Q: The target is alkaline shock protein 23 from Clostridia, possibly one domain of it.

Target sequence: MSENKIAGGQIEIADEVIGVIAVTSALEVEGVSGNVSKALTEFFGKKGQTRCVKVAKDENEVVLDMDIIVNFGTKVQTVAEEVQKKVKSAVETMTGLQVPVVNVCVSGIVKEKAVKVQEEE

Starting minibinder sequence: GSEEMPRFSIRFDNEGRPISLEIGGELFFEGPISEDRREELRRKLREAIERYRNNPPYYDFLLQILREAEQ

Predicted starting complex, target first:
């Protein structure tokens, strides 16, 4: 039996869970392009396009590397800063881990089409 | 398609400042923009802007980065 990682120790939070929190919170930031549902499907589906977040956990700390695409016309620096803040806060709040670094890489810019008012409720 | 659009990446520090720029595998700068490297960076950025002038998303993005490099 492996040692008491489960019975007597802390709960290990899977990298996938941390990644989900990071992706969903990043996509909430104004100016970040993408679809939460599609990003999560690709993340769990083992597609080559699921490289939007990398998680490196060491003890109680998490370093996140995120790759985002931003909407045309946005202030990229502002978007990157907001992503860092939002992702750090969400992961720390939901997991209790410390996130000292959120590395953000912008690797794409897209021209966002006029998005209709939500899904039409 | 939209072939031959080189991939790029911009990394940001925890303060949201750009700390590296790579276009098509070429590193334009890495690390905080220092006084010694500002003019070289500006030159490289102007060249990239000219190369991508027919691609508005990249063109506008590079112009934004150039403005940050000029302060």
């Amino acid at each position: 039996m492996s040692e008491n990682k489960i019975a007597g120790g802390q709960i290990e939070i899977a990298d996938e869970v941390i990644g989900v929190i990071a992706v969903t919170s990043a996509l909430e930031v104004e100016g970040v392009s993408g679809n939460v549902s599609k990003a999560l499907t690709e993340f769990f589906g083992k597609k080559g396009q699921t490289r939007c977040v990398k998680v490196a956990k060491d003890e109680n700390e998490v370093v996140l590397d995120m790759d985002i695409i931003v909407n045309f016309g946005t202030k990229v620096q502002t978007v990157a800063e907001e992503v860092q803040k939002k992702v750090k806060s969400a992961v720390e709040t939901m997991t209790g881990l410390q996130v000292p670094v959120v590395n953000v890489c912008v690797s794409g810019i897209v021209k966002e089409k006029a998005v209709k008012v939500q899904e039409e409720e | 398609g939209s072939e031959e659009m080189p991939r790029f990446s911009i990394r940001f520090d925890n303060e949201g400042r750009p700390i590296s720029l790579e276009i098509g595998g070429e590193l334009f700068f890495e690390g905080p923009i220092s006084e010694d490297r500002r003019e070289e960076l500006r030159r490289k950025l102007r060249e990239a802007i000219e190369r991508y002038r027919n691609n508005p998303p990249y063109y506008d993005f590079l112009l934004q980065i150039l403005r940050e490099a000029e302060q």

A: Every structure and change in binding described here is computed, not measured.

Q: True or false: mutating the binder with E15V+D60P strengthens predicted binding.

A: False; it gets weaker. Binder loop residue E15 starts out grazing target E81 and Q84, while D60, in helix 2, rests against target F72. The variant cannot be placed reliably. Proline may disturb the helix, but neither mutation is tested alone.

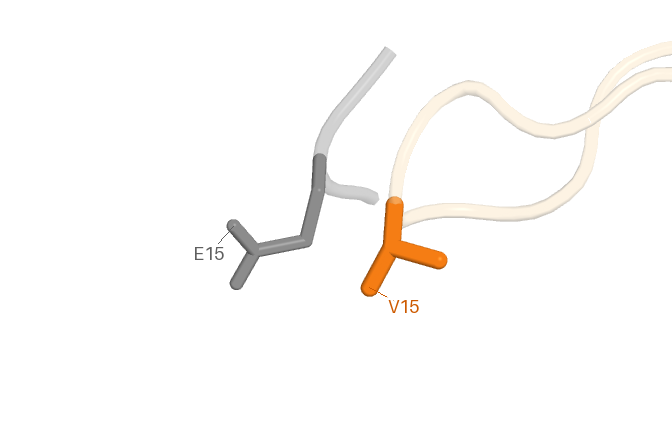
E15V is shown with the old side chain gray and the new one orange; target residues, blue in close-ups, are too distant to appear here. The close-ups each come from a single predicted structure, whose polar contacts are dashed; the text goes by what most predictions agree on, which may be fewer bonds.

Q: Is the F8S+G16L variant predicted to be the better binder?

A: No, predicted worse, with no dependable binding position. In the baseline, F8 in strand 1 lies across target V106 through I109, and the backbone of G16 in strand 2 hydrogen-bonds to target Q77 and Q84. Serine probably sacrifices packing, and leucine may crowd the space where glycine fits.

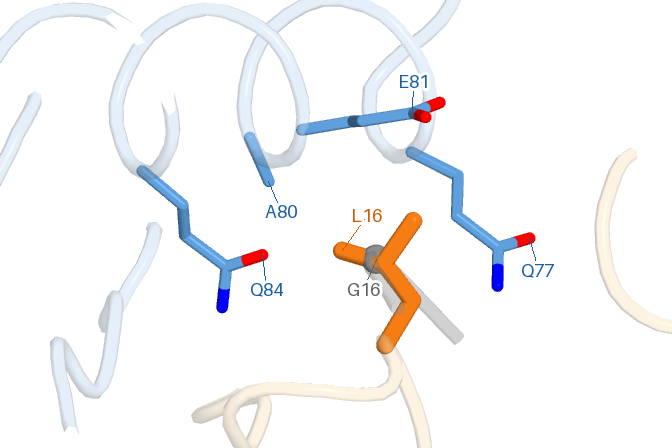
G16L is shown with target Q77, A80, E81 and Q84.

Q: Does F8W+R11N make the modelled association less stable?

A: Yes, less stable. Both mutations alter strand 1, where F8 covers target V106 through I109 and R11 leans on target C105. The new arrangement is uncertain. Tryptophan may be too bulky, or asparagine too short to replace arginine's packing.

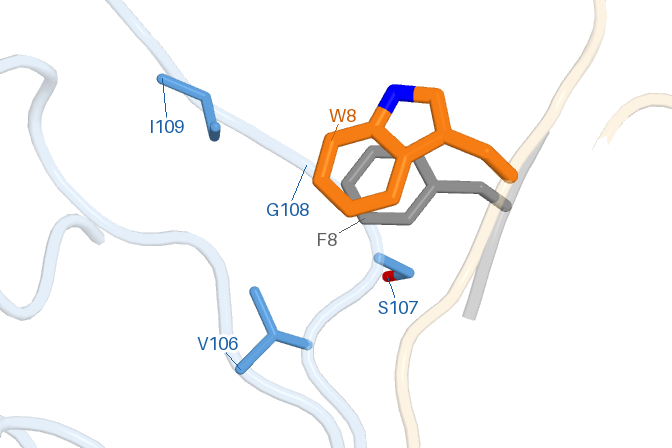
F8W is shown with target V106 through I109.

Q: If the baseline acquires D13E+E68D, which way does binding move?

A: Upward, the predictions say, so this becomes the baseline. Binder position 13, in strand 1, keeps its backbone hydrogen bond to target Q84, and position 68, in helix 2, still skims target Q77. Binder E15 gains a backbone bond to target Q84, while binder F12 and N14 lose packing against target V104 and V101, respectively. The added bond may help, though neither mutation can be credited alone.

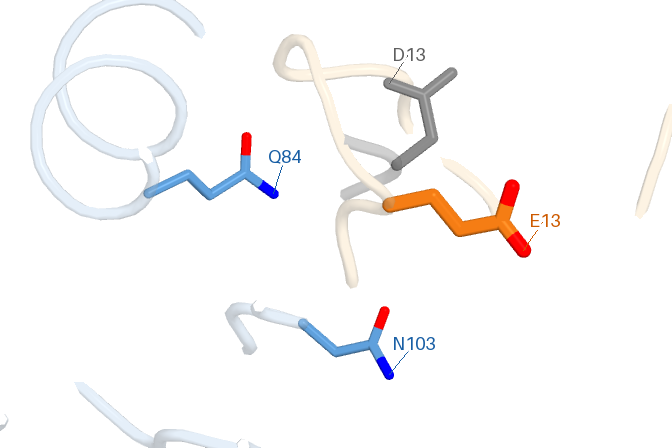
D13E is shown with target Q84 and N103.

Q: True or false: M5L+E15S strengthens predicted binding.

A: False; it weakens. These binder loop positions behave as before: 5 brushes target I109, and the backbone of 15 bonds to target Q84. Binder Q64 even adds packing against target K75, so the contacts leave the decline unexplained.

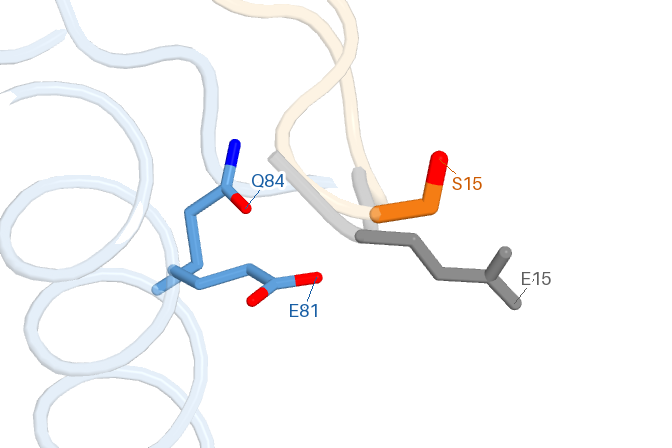
E15S is shown with target E81 and Q84.

Q: Is P56Y+P57E predicted to bind better?

A: No, predicted comparable, and the baseline stays. Both prolines in binder helix 2 touch target F72, with P57 also reaching target I109. Tyrosine finds no lasting partner and glutamate keeps only F72, suggesting that the lost contacts are dispensable here.

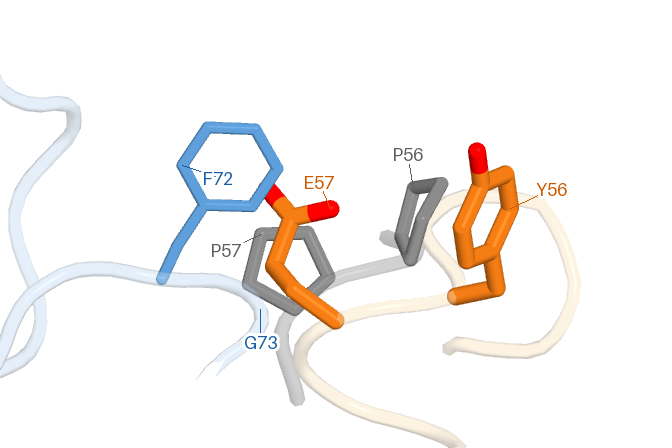
P56Y+P57E is shown with target F72 and G73, the old binder overlaid on the new pose.

Q: Does I65F+D68E make the association less stable?

A: No, it is predicted to become far more stable, and this is the new baseline. In binder helix 2, position 65 has no persistent target contact before or after, and the restored E68 grazes target Q77 as aspartate does. Binder F8 loses contact with target G108. None of this explains the gain. Phenylalanine might improve the binder's internal packing, but this round does not isolate it.

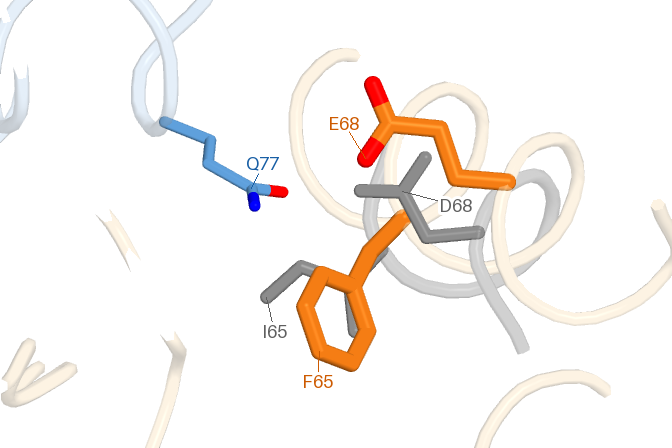
I65F+D68E is shown with target Q77.

Q: Suppose the baseline acquires M5L+P6L. Where does predicted binding go?

A: Sharply downward. These binder loop positions, previously without steady partners, now engage: L5 meets target I69 and G108, and L6 pairs backbones with target I109. The binder shifts and gains further backbone bonds, but its F8, I10 and P57 lose packing against target S107, V106 and I109, respectively. The new contacts apparently cannot make up for the displaced ones.

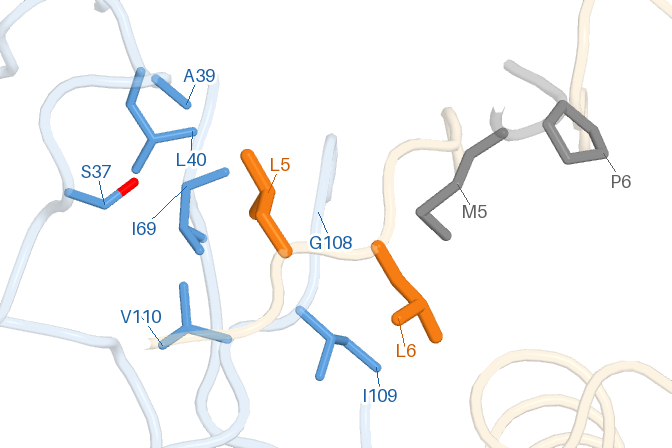
M5L+P6L is shown with target residues including I69, G108, I109 and V110, the old binder overlaid on the new pose.

Q: True or false: N14F+F61L strengthens predicted binding.

A: False; it gets much weaker, and no convincing complex emerges. Binder N14, in strand 1, hydrogen-bonds to the backbone of target P100 and V102, which phenylalanine's side chain cannot do. Binder F61, in helix 2, sits against target V76 and I109, a hydrophobic patch that leucine may fill less well.

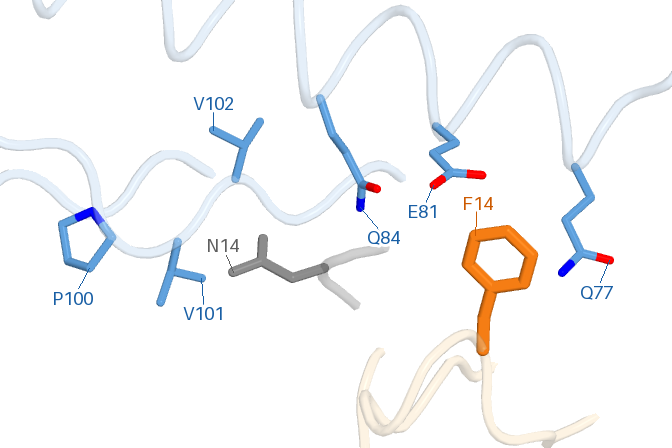
N14F is overlaid on the earlier pose, with target residues including Q84, P100, V101 and V102.

Q: Is G1L+F8Y predicted to be the better binder?

A: No, predicted far worse, with its placement unresolved. The binder's terminal G1 has no regular partner, whereas F8 covers target V106, S107 and I109. Tyrosine's hydroxyl may be unwelcome on that largely nonpolar surface, although G1L could contribute.

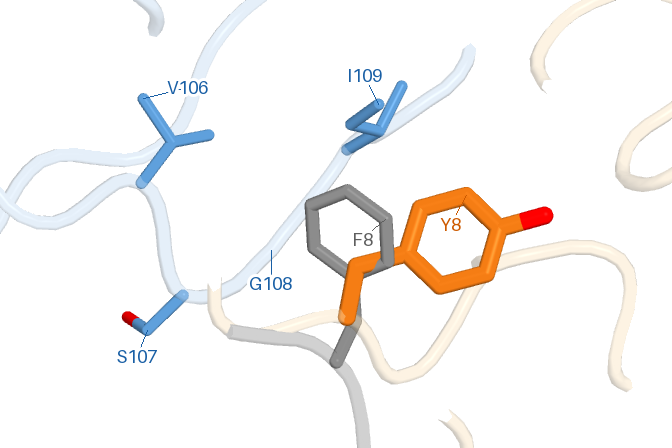
F8Y is shown with target V106 through I109.

Q: Does D60G+E68R make the modelled association less stable?

A: Yes, much less. Binder position 60 loses its packing against target F72, while R68 packs against and hydrogen-bonds to target Q77, and binder Q64 bonds to the backbone of target V76. The lost packing, glycine's flexibility in a helix or the altered charge may outweigh those gains.

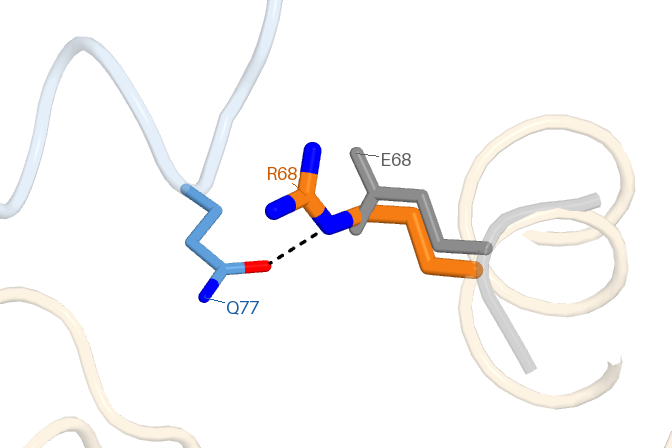
E68R is shown with target Q77.

Q: With G16Y+P18A added, which way is binding expected to move?

A: Steeply downward, leaving no trustworthy pose. In the baseline's strand 2, P18 only brushes target Q77, but the G16 backbone bonds to target Q77 and Q84. As with G16L, a large side chain may block that close approach.

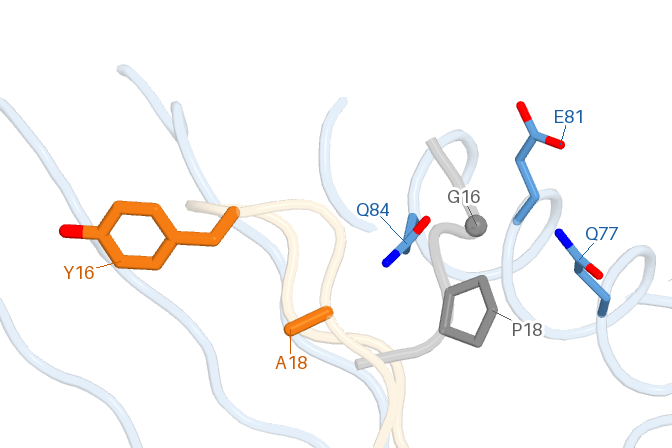
G16Y+P18A is overlaid on the earlier pose, with target Q77, E81 and Q84.

Q: True or false: F8V+R11A strengthens predicted binding.

A: False; it falls a long way. Binder V8 reaches target S107 and G108 but misses the hydrophobic V106 and I109. Binder A11 merely grazes target V104 and C105, giving up arginine's packing, and binder I10 loses packing against target V106. The shorter side chains probably leave strand 1 underpacked, despite new contacts from helix 2.

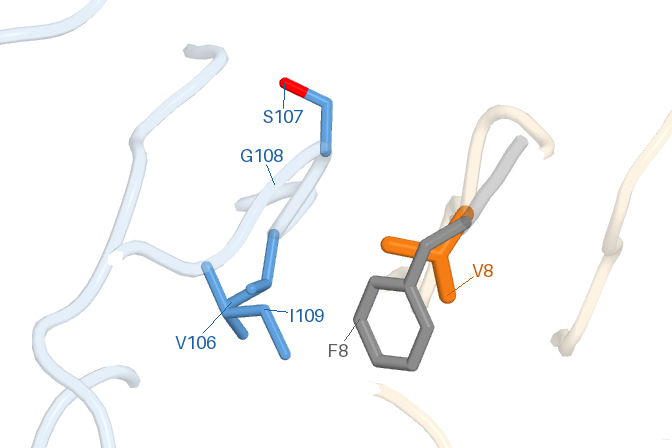
F8V is shown with target V106 through I109.

Q: Is N14M+P56A predicted to bind better?

A: No, predicted far worse. Binder M14 trades asparagine's hydrogen bonds for packing against target Q84, V101 and V102, while A56 lets go of target F72. Since position 56 loses that contact without evident cost in the P56Y+P57E round, the missing hydrogen bonds are the likelier cause.

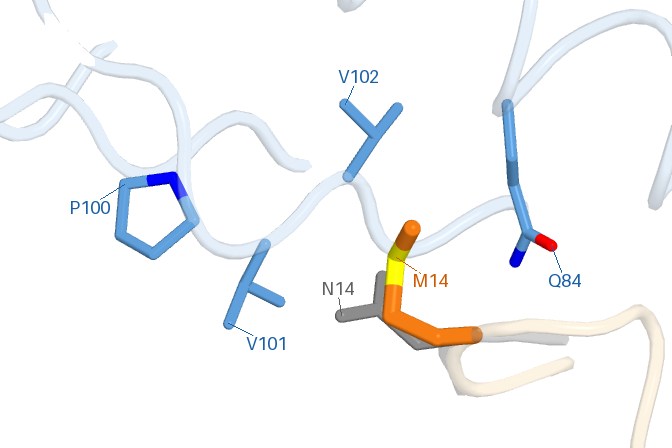
N14M is shown with target Q84, P100, V101 and V102.

Q: Does G1H+F61W make the computed association less stable?

A: Yes, by a wide margin. Binder position 1 remains unengaged, and W61 keeps phenylalanine's partners, target V76 and I109. Binder F8 regains target G108, while I10 stops packing against target V106. The larger ring may nudge strand 1, though the contacts hardly account for so large a drop.

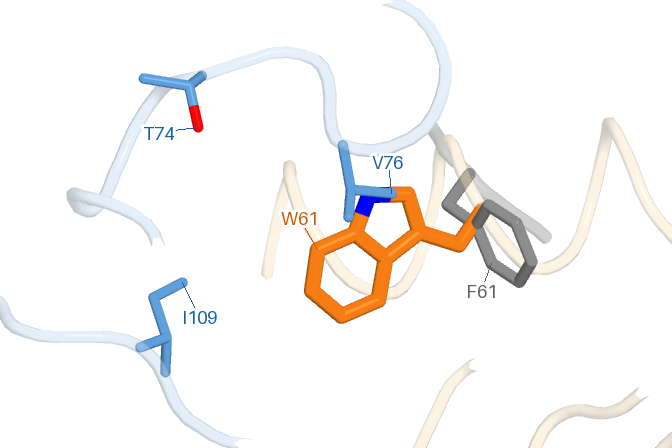
F61W is shown with target T74, V76 and I109, the old binder overlaid on the new pose.

Q: If the baseline takes on S2N+E15R, where does predicted binding head?

A: Far downward. Binder loop position 2 still has no stable contact, and R15 retains the backbone bond to target Q84. Elsewhere some packing is gained, but binder I10 and P57 lose theirs against target V106 and I109, and binder Q64 loses its bond to the backbone of target T74. That rearrangement may be the cost.

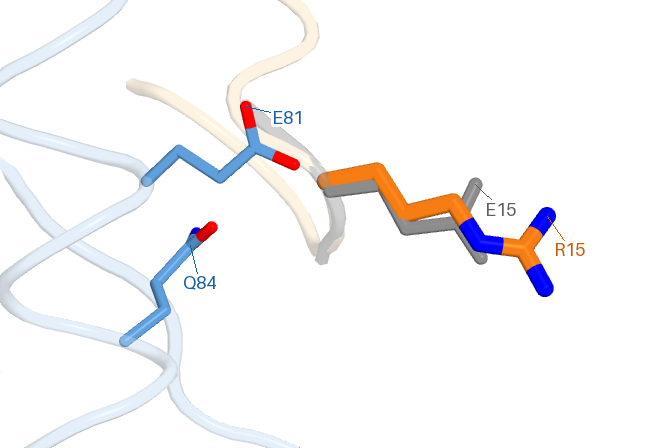
E15R is shown with target E81 and Q84.

Q: True or false: E13D+E15K strengthens predicted binding.

A: False; it weakens. Binder D13 keeps the backbone bond to target Q84, but K15 loses its own and only skims target E81 and Q84. Binder F12 also loses packing against target V106, and Q64 its bond to target T74. A positive charge near target E81 seems insufficient compensation.

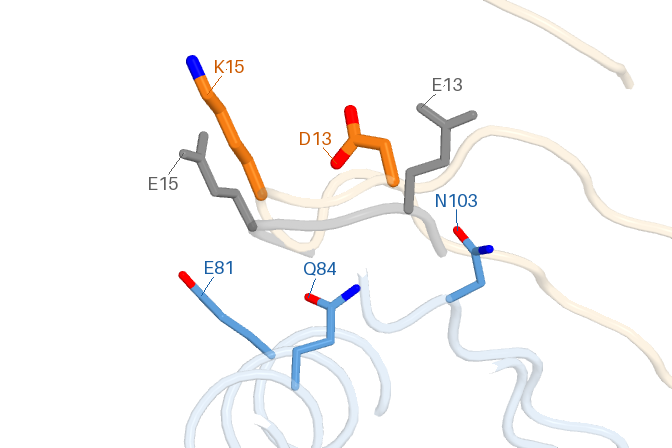
E13D+E15K is shown with target E81, Q84 and N103.

Q: Which design comes out best overall?

A: The one from the I65F+D68E round, predicted to bind far better than the start, with a confidently modelled interface. Because position 68 returns to glutamate, its net mutations are D13E+I65F.

Final sequence: GSEEMPRFSIRFENEGRPISLEIGGELFFEGPISEDRREELRRKLREAIERYRNNPPYYDFLLQFLREAEQ

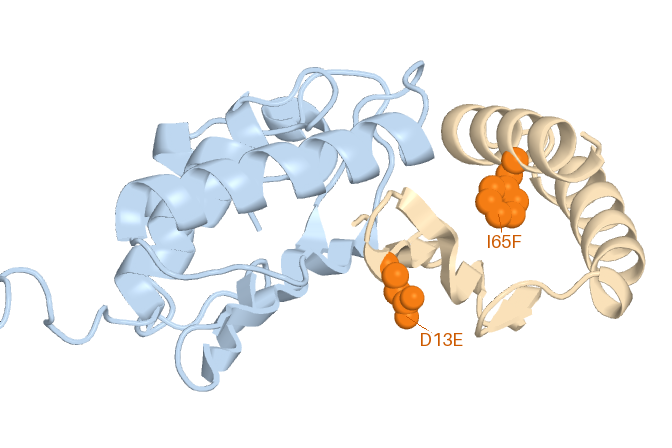
The final complex shows the target pale blue, the binder pale orange and the side chains that differ from the start as orange spheres.

Q: What does this target want from a binder?

A: The predictions favor pairing with the target's strand, through backbone bonds from binder I10 and F12 to target V106 and V104. Around that pairing, they favor phenylalanine at binder positions 8, 12 and 61 to cover target V76, A80, V106 and I109, with a long side chain such as R11 against target C105.

The favored polar contacts are binder N14 bonding to the backbone of target P100 and V102, and the binder's E13, E15 and G16 backbones meeting target Q84, with glycine also reaching target Q77. In binder helix 2, the preferred design keeps D60 against target F72, Q64 bonded to target T74, and F65 despite its lack of steady target contact.

The predictions discourage resizing binder F8 or F61, making N14 hydrophobic, replacing E15, adding bulk at G16, or putting proline or glycine at position 60. These lessons are inferred from paired mutations, and they suggest preserving the existing fit over simply adding contacts.